The target is a helix-turn-helix domain protein from the Roseobacteraceae. Its site combines a largely nonpolar stretch near the N-terminus, a loop region bearing both aromatic and charged side chains, and neighbouring helices.

Target sequence: MTMALPFLSVTDCARHFSFSERTVYEMIKSGELRAEKFGSYLIAWPDAWACEQGPVPRPELYMRYMSDLLSRQALARRSGRSLRTVDRWLDSGLPTRNVRASVRVNPVDAAEWLRGKYGTSIRLNRLLACGTAPPVPQNA

The starting binder is a helical minibinder of 67 residues: SLEEILKRLEKANDDSADRLLKIAIDFSIDFGKYNPEASSENRKFLKAMLKLYEKRKKKKKKKKKKK

Structure prediction before any mutation:
């Protein structure tokens, strides 16, 4: 079932930010993440995106930016590269959507940037296959 | 579940619930526009949210007239 819901639970939000649930609760308590409690917390996607250091997506890109963010370690694992390589990519301008002080990377953004930089010489299958929403066929 | 979320929003008769409901409606309209092969569940959810939104607007009007 494709999740097209406008809301995230704390569990969903933790998975999306690649944080523990405890961290998400701390963000809610501090006012950093807006959430409304009706029994349990409900978090609207625009409010989650507002926590990310990057633009809030336009509607045609919603599915792309609903993809779970990758930590540095997850990006290294999925790309088959070392953390040193990932850090070199970050230094070279790999796009991020950091949350709090943590480096976070959208997997579609990473794949696009890596393809543009390395062309067909880099294999992106694992990066896009796991937990990634398919690219919107926008060709923009 | 969707029904549980709607029940919780209906029970909460405050501005926070109205805000969340409005955002959810706008999101669902926009998402459906650019993802037309999304499940019919999204369309059913949107209809239910619109119904609730209009019901809450009527309640607010009735409260204002009492004053």
């Amino acid at each position: 079932m494709t999740m097209a819901l406008p809301f995230l639970s704390v569990t969903d939000c933790a998975r999306h930010f690649s944080f523990s649930e405890r961290t998400v609760y701390e963000m809610i308590k501090s006012g950093e993440l807006r959430a409304e409690k009706f029994g349990s917390y409900l978090i609207a996607w625009p409010d989650a995106w507002a926590c990310e250091q990057g633009p809030v997506p336009r509607p045609e890109l919603y599915m792309r930016y609903m993809s779970d963010l990758l930590s540095r370690q997850a990006l290294a694992r999925r790309s088959g590269r070392s953390l040193r390589t990932v850090d070199r990519w970050l230094d070279s301008g790999l796009p991020t959507r950091n949350v709090r002080a943590s480096v976070r990377v959208n997997p579609v953004d990473a794949a696009e940037w890596l393809r543009g930089k390395y062309g067909t010489s880099i294999r992106l299958n694992r990066l896009l296959a796991c937990g990634t929403a398919p690219p919107v066929p926008q060709n923009a | 579940s969707l029904e549980e979320i709607l029940k919780r929003l209906e029970k909460a008769n405050d501005d926070s619930a109205d805000r969340l409901l409005k955002i959810a409606i706008d999101f669902s309209i926009d998402f459906g526009k650019y993802n037309p092969e999304a499940s019919s569940e999204n369309r059913k959810f949107l209809k239910a949210m619109l119904k609730l939104y209009e019901k809450r607007k009527k309640k607010k009007k009735k409260k204002k007239k009492k004053k």

All structures and outcomes here are model predictions, and none comes from an experiment. Each trial modifies the best design so far, the incumbent, and is compared with it. Replacements are always in the binder.

## Trial 1

Problem: What does Phe27→Tyr/Glu41→Lys, in helices 2 and 3, do?

Solution: Predicted affinity decreases. Phe27 lies against the target's Pro6, Trp45, Tyr62 and Met66; tyrosine gives up Trp45 and touches Ala4 instead. Position 41, previously without a lasting contact, only grazes the target's Met3 as lysine. This pair alone cannot show which replacement costs more.

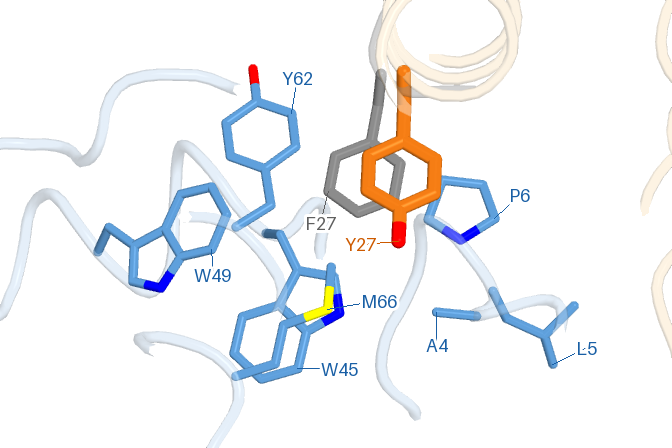
Phe27→Tyr near the target's Pro6, Trp45, Tyr62 and Met66, with the old side chain gray, the new one orange and target residues blue. Dashes in these pictures mark polar contacts in a single prediction; some don't hold up in repeat predictions, and the text doesn't count them.

## Trial 2

Problem: How does Arg19→Tyr, in helix 2, fare?

Solution: It underperforms in silico. Arg19 forms a salt bridge with the target's Asp47, despite lying near the like-charged Arg34. Tyrosine rests against Arg34 and Glu36 and hydrogen-bonds to Asp47, but a neutral bond seems a poor substitute for the charge pair.

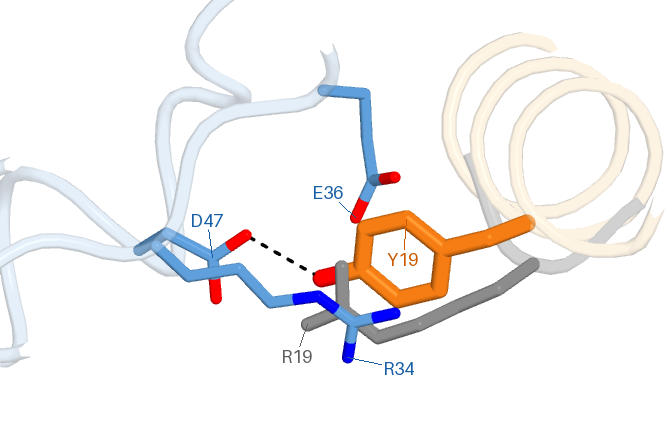
Arg19→Tyr with the target's Arg34, Glu36 and Asp47.

## Trial 3

Problem: What follows from Ala17→Asp/Arg19→Trp, both in helix 2?

Solution: The pair is expected to hurt badly. No reliable binding pose emerges, so the new contacts are unknown. Ala17 normally touches the target's Phe38, an unlikely partner for a carboxylate, and tryptophan cannot reproduce the salt bridge to Asp47. Either could contribute.

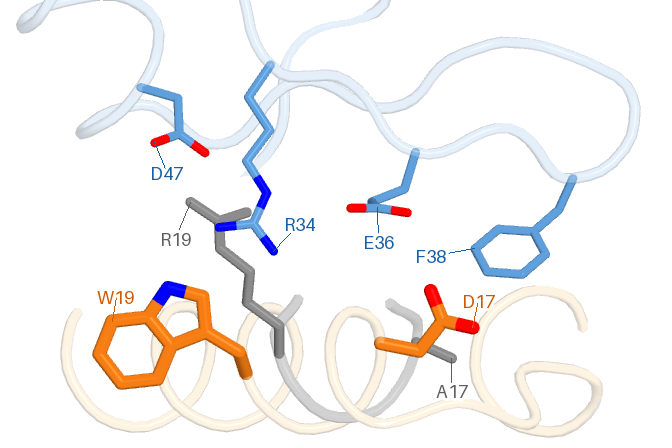
Ala17→Asp/Arg19→Trp with the target's Arg34, Glu36, Phe38 and Asp47.

## Trial 4

Problem: Does Asp30→Lys/Tyr34→Arg, late in helix 2, help or hurt?

Solution: The modelled interface deteriorates sharply. Lys30 keeps the aspartate's contact with the target's Pro59. The binder's Arg34 gains a salt bridge to Glu60 but loses the tyrosine's packing on Pro59. These contacts do not explain so large a drop, though a new salt bridge is evidently no guarantee.

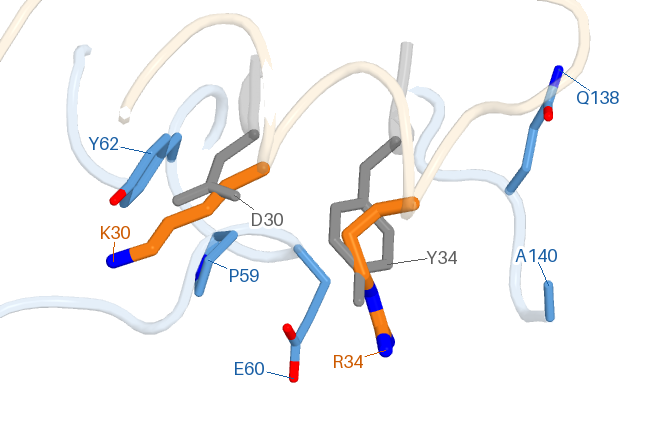
Asp30→Lys/Tyr34→Arg with the target's Pro59, Glu60 and Tyr62.

## Trial 5

Problem: What is the effect of Arg19→Asn?

Solution: It is predicted to be harmful. Short, neutral asparagine holds no persistent contact with the target, forfeiting both the packing on Arg34 and the bridge to Asp47. Together with the tyrosine result, this suggests that position 19 needs reach and positive charge.

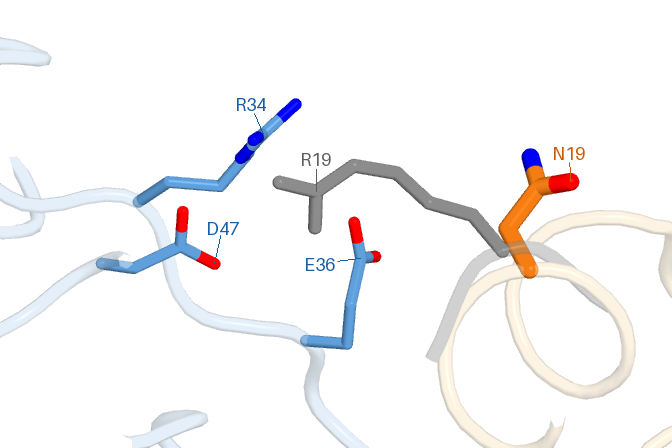
Arg19→Asn with the target's Arg34, Glu36 and Asp47.

## Trial 6

Problem: How does Ser16→Tyr/Ala24→Asp, in helix 2, compare?

Solution: Predicted affinity decreases steeply, and the binder cannot be placed with confidence. In the incumbent, Ser16 hydrogen-bonds to the target's Glu36, while Ala24 sits against Pro6 and Phe7. A bulky ring might crowd the first spot and a buried charge might disrupt the second, but their effects cannot be separated.

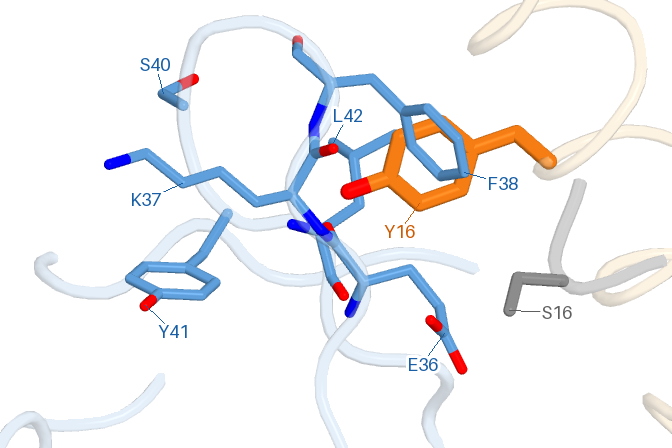
Ser16→Tyr, with the variant laid onto the earlier design's pose, near the target's Glu36, Phe38 and Leu42.

## Trial 7

Problem: What happens with Leu9→Gln/Ser16→Arg, in helices 1 and 2?

Solution: The pair is predicted to be harmless but no better, so the incumbent stays. Arg16 turns the serine's hydrogen bond with the target's Glu36 into a salt bridge and also reaches Phe38. Gln9 abandons the leucine's packing on Phe7 and Phe38, and the binder's Ile5 loses Phe7 and Leu42. Gains and losses plausibly cancel.

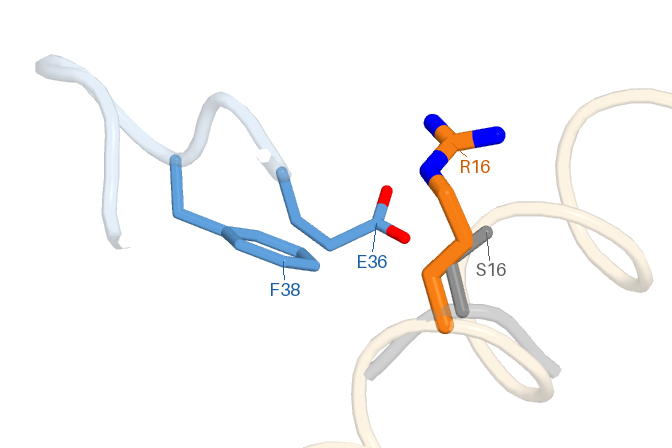
Ser16→Arg with the target's Glu36 and Phe38.

## Trial 8

Problem: What does Phe27→Tyr do alone?

Solution: The modelled interface deteriorates. Tyrosine adds contacts with the target's Met3 and Ala4, including a hydrogen bond to the Ala4 backbone, but again leaves Trp45. The binder's Phe31 also loses Ala4, and Ser16 loses its bond to Glu36. Accommodating a hydroxyl in this nonpolar pocket appears to cost more than it returns.

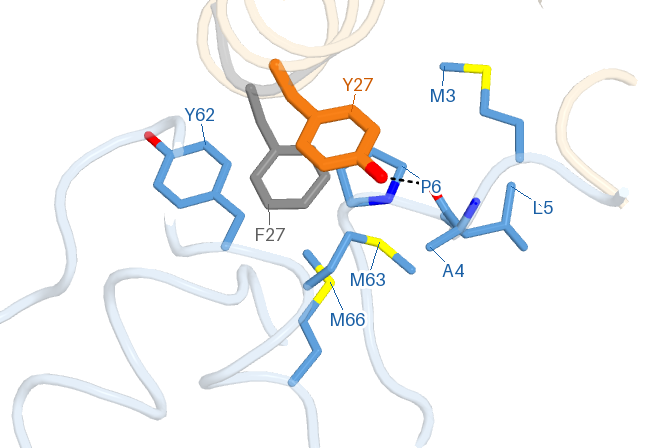
Phe27→Tyr with the target's Met3, Ala4, Pro6, Tyr62 and Met66.

## Trial 9

Problem: What comes of Ala17→Gly/Ala24→Leu?

Solution: It underperforms by a wide margin in silico. Without a methyl group, position 17 scarcely reaches the target's Phe38. Leu24 meets Pro6 and Phe7 just as alanine does, finding no new partner for its bulk. Lost packing at 17, crowding at 24, or both could be responsible.

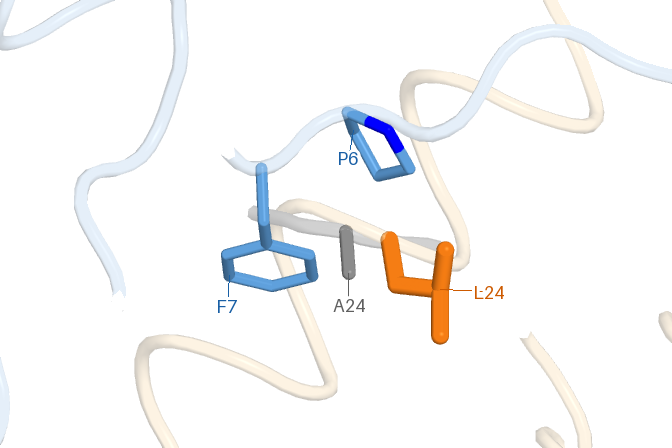
Ala24→Leu with the target's Pro6 and Phe7.

## Trial 10

Problem: How does Ala24→Gly fare?

Solution: Predicted affinity increases, and this variant becomes the incumbent. Glycine only brushes the target's Pro6 and Phe7, but the binder's Arg8 gains packing on Leu42 and a hydrogen bond to the Ser40 backbone. Although glycine usually destabilizes helices, removing the methyl may let the binder settle more snugly. That would also fit the poor showing of the pairs containing Asp24 or Leu24.

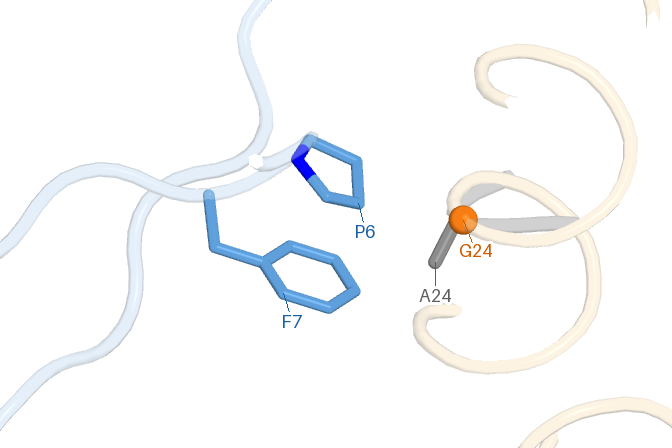
Ala24→Gly with the target's Pro6 and Phe7.

## Trial 11

Problem: What does Phe31→Gln, in helix 2, do?

Solution: It is expected to hurt. The phenyl ring nestles against the target's Thr2, Ala4 and Met63, whereas glutamine makes only glancing contact with the last two. The binder's Phe45 also loses the target's Leu5. A polar, flexible side chain probably covers this surface too poorly.

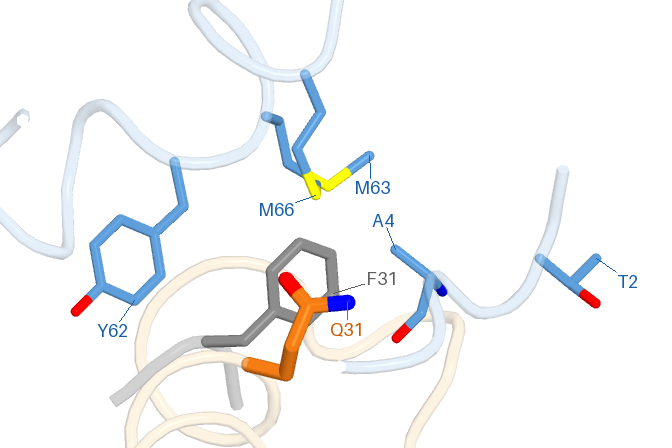
Phe31→Gln with the target's Thr2, Ala4 and Met63.

## Trial 12

Problem: What follows from Tyr34→Ala/Asn42→Ala, in helices 2 and 3?

Solution: The pair outperforms the incumbent in silico and is carried forward. Ala34 still touches the target's Pro59 and Glu60, so those contacts need no ring. Ala42 largely withdraws from Met3, which now meets the binder's Phe27 and Phe31. The trimming may give that methionine better partners, and alanine favors helices, but neither replacement can be credited alone.

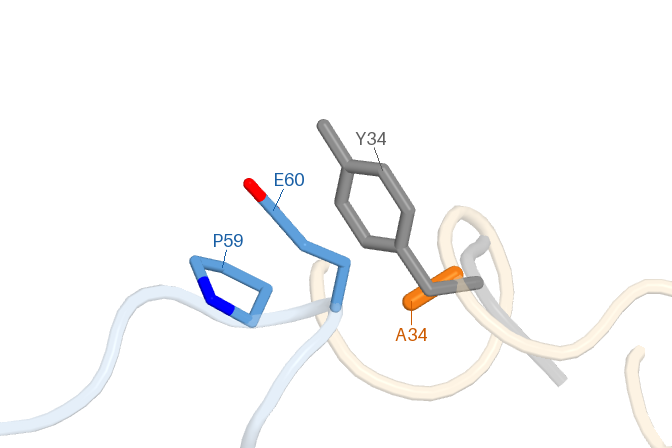
Tyr34→Ala with the target's Pro59 and Glu60.

## Trial 13

Problem: How does Leu20→Met/Asn35→Tyr, in helix 2 and the loop after it, compare?

Solution: The modelled interface improves, making this the new incumbent. Flexible Met20 retains the leucine's contacts with the target's Phe7, Glu36, Phe38 and Leu42 and extends to Ile43 and Ala44. Where Asn35 merely skims Met63, tyrosine packs against Met1, Glu60 and Met63 and hydrogen-bonds to the backbone of Glu60, Tyr62 and Met63. Both plausibly help, though their shares are unknown.

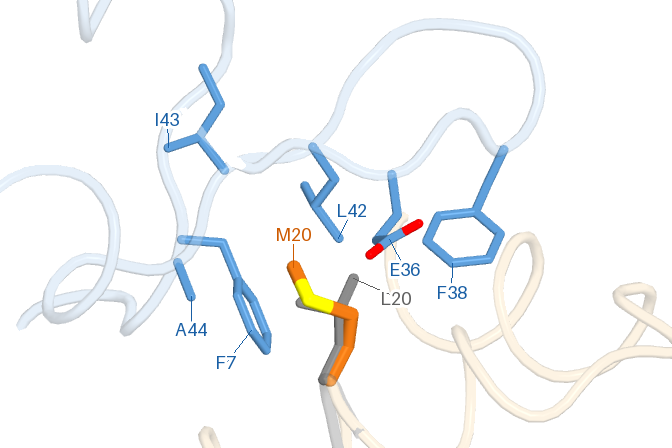
Leu20→Met with the target's Phe7, Glu36, Phe38, Leu42, Ile43 and Ala44.

## Trial 14

Problem: What is the effect of Ala34→Leu/Glu37→Val, at the end of helix 2 and in the following loop?

Solution: The pair is predicted to be very harmful. Leu34 touches the same target residues as alanine, Pro59 and Glu60, while Val37 loses the glutamate's faint contact with Met1. More tellingly, the binder's Tyr35 loses its hydrogen bonds to the target backbone. Extra bulk at 34 or a branched residue in the loop may displace it.

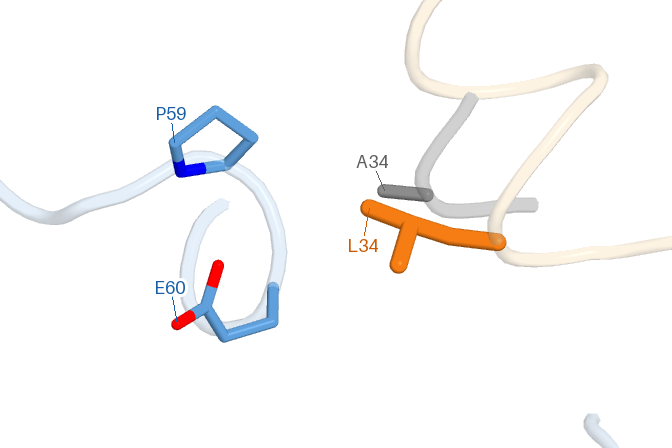
Ala34→Leu with the target's Pro59 and Glu60.

## Trial 15

Problem: Does Arg8→Ala/Tyr35→His, in helix 1 and the loop after helix 2, help or hurt?

Solution: Predicted affinity decreases. Ala8 touches the target's Phe38 but cannot supply the arginine's hydrogen bonds to Ser40 and the Phe38 backbone. The shorter His35 keeps packing on Glu60 and Met63, yet loses Met1 and trades the tyrosine's backbone bonds for a bond to Pro59. Both ends of the interface seem less firmly held.

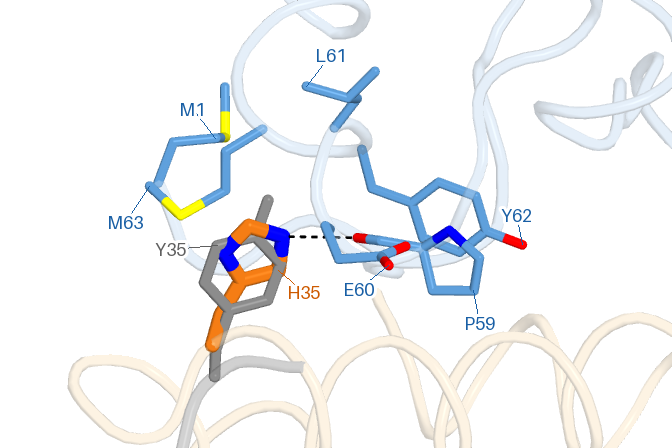
Tyr35→His with the target's Met1, Pro59, Glu60, Tyr62 and Met63.

## Trial 16

Problem: What happens with Arg8→Ala/Glu37→Asn?

Solution: This variant underperforms in silico. Asn37 grazes the target's Met1 much as glutamate does, while Ala8 again sacrifices the hydrogen bonds to Phe38 and Ser40. The binder's Phe27 and Phe31 also lose Met3, and Tyr35 loses Met1. Removing Arg8 is the likelier cause, although it is never tested alone.

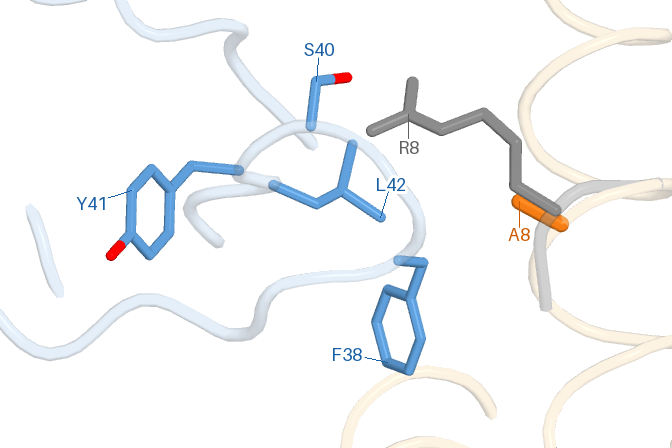
Arg8→Ala with the target's Phe38, Ser40, Tyr41 and Leu42.

## The best design

The overall best comes from trial 13 and carries Leu20→Met/Ala24→Gly/Tyr34→Ala/Asn35→Tyr/Asn42→Ala. It far outperforms the starting binder in silico, and its interface is predicted with confidence.

Final sequence: SLEEILKRLEKANDDSADRMLKIGIDFSIDFGKAYPEASSEARKFLKAMLKLYEKRKKKKKKKKKKK

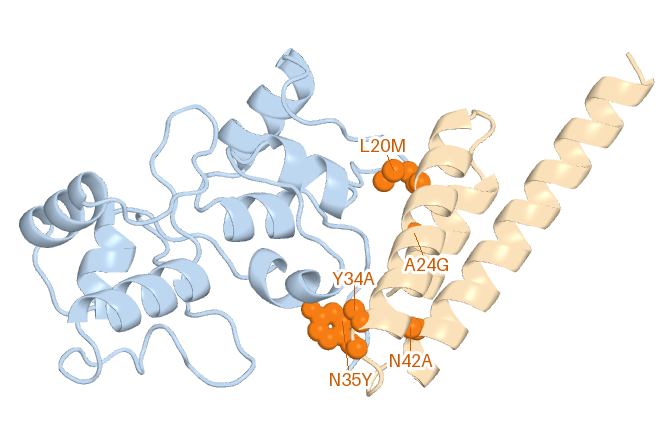
The final complex, with the target pale blue, the binder pale orange and the side chains that differ from the start as orange spheres.

## What the target wants

The predictions favor a nonpolar core. Binder Phe27 and Phe31, supported by Phe45, cover the target's N-terminal stretch and the helical surface around Trp45, Tyr62 and Met63. Binder Ile5, Leu9, Ala17 and Met20 cover the patch formed by the target's Phe7, Phe38 and Leu42.

Around that core, they favor long side chains with specific polar partners: binder Arg19 for the target's Asp47, Arg8 for Phe38 and Ser40, and Tyr35 for the backbone at Glu60, Tyr62 and Met63. Small residues are preferred at binder position 24, where glycine does best, and apparently at 34 and 42.

The predictions argue against a hydroxyl at 27, a polar side chain at 31 and loss of the charge at 19. Less certainly, since the evidence comes from paired replacements, they discourage acids at 17 and 24, leucine at 24 or 34, and anything that dislodges Arg8 or Tyr35.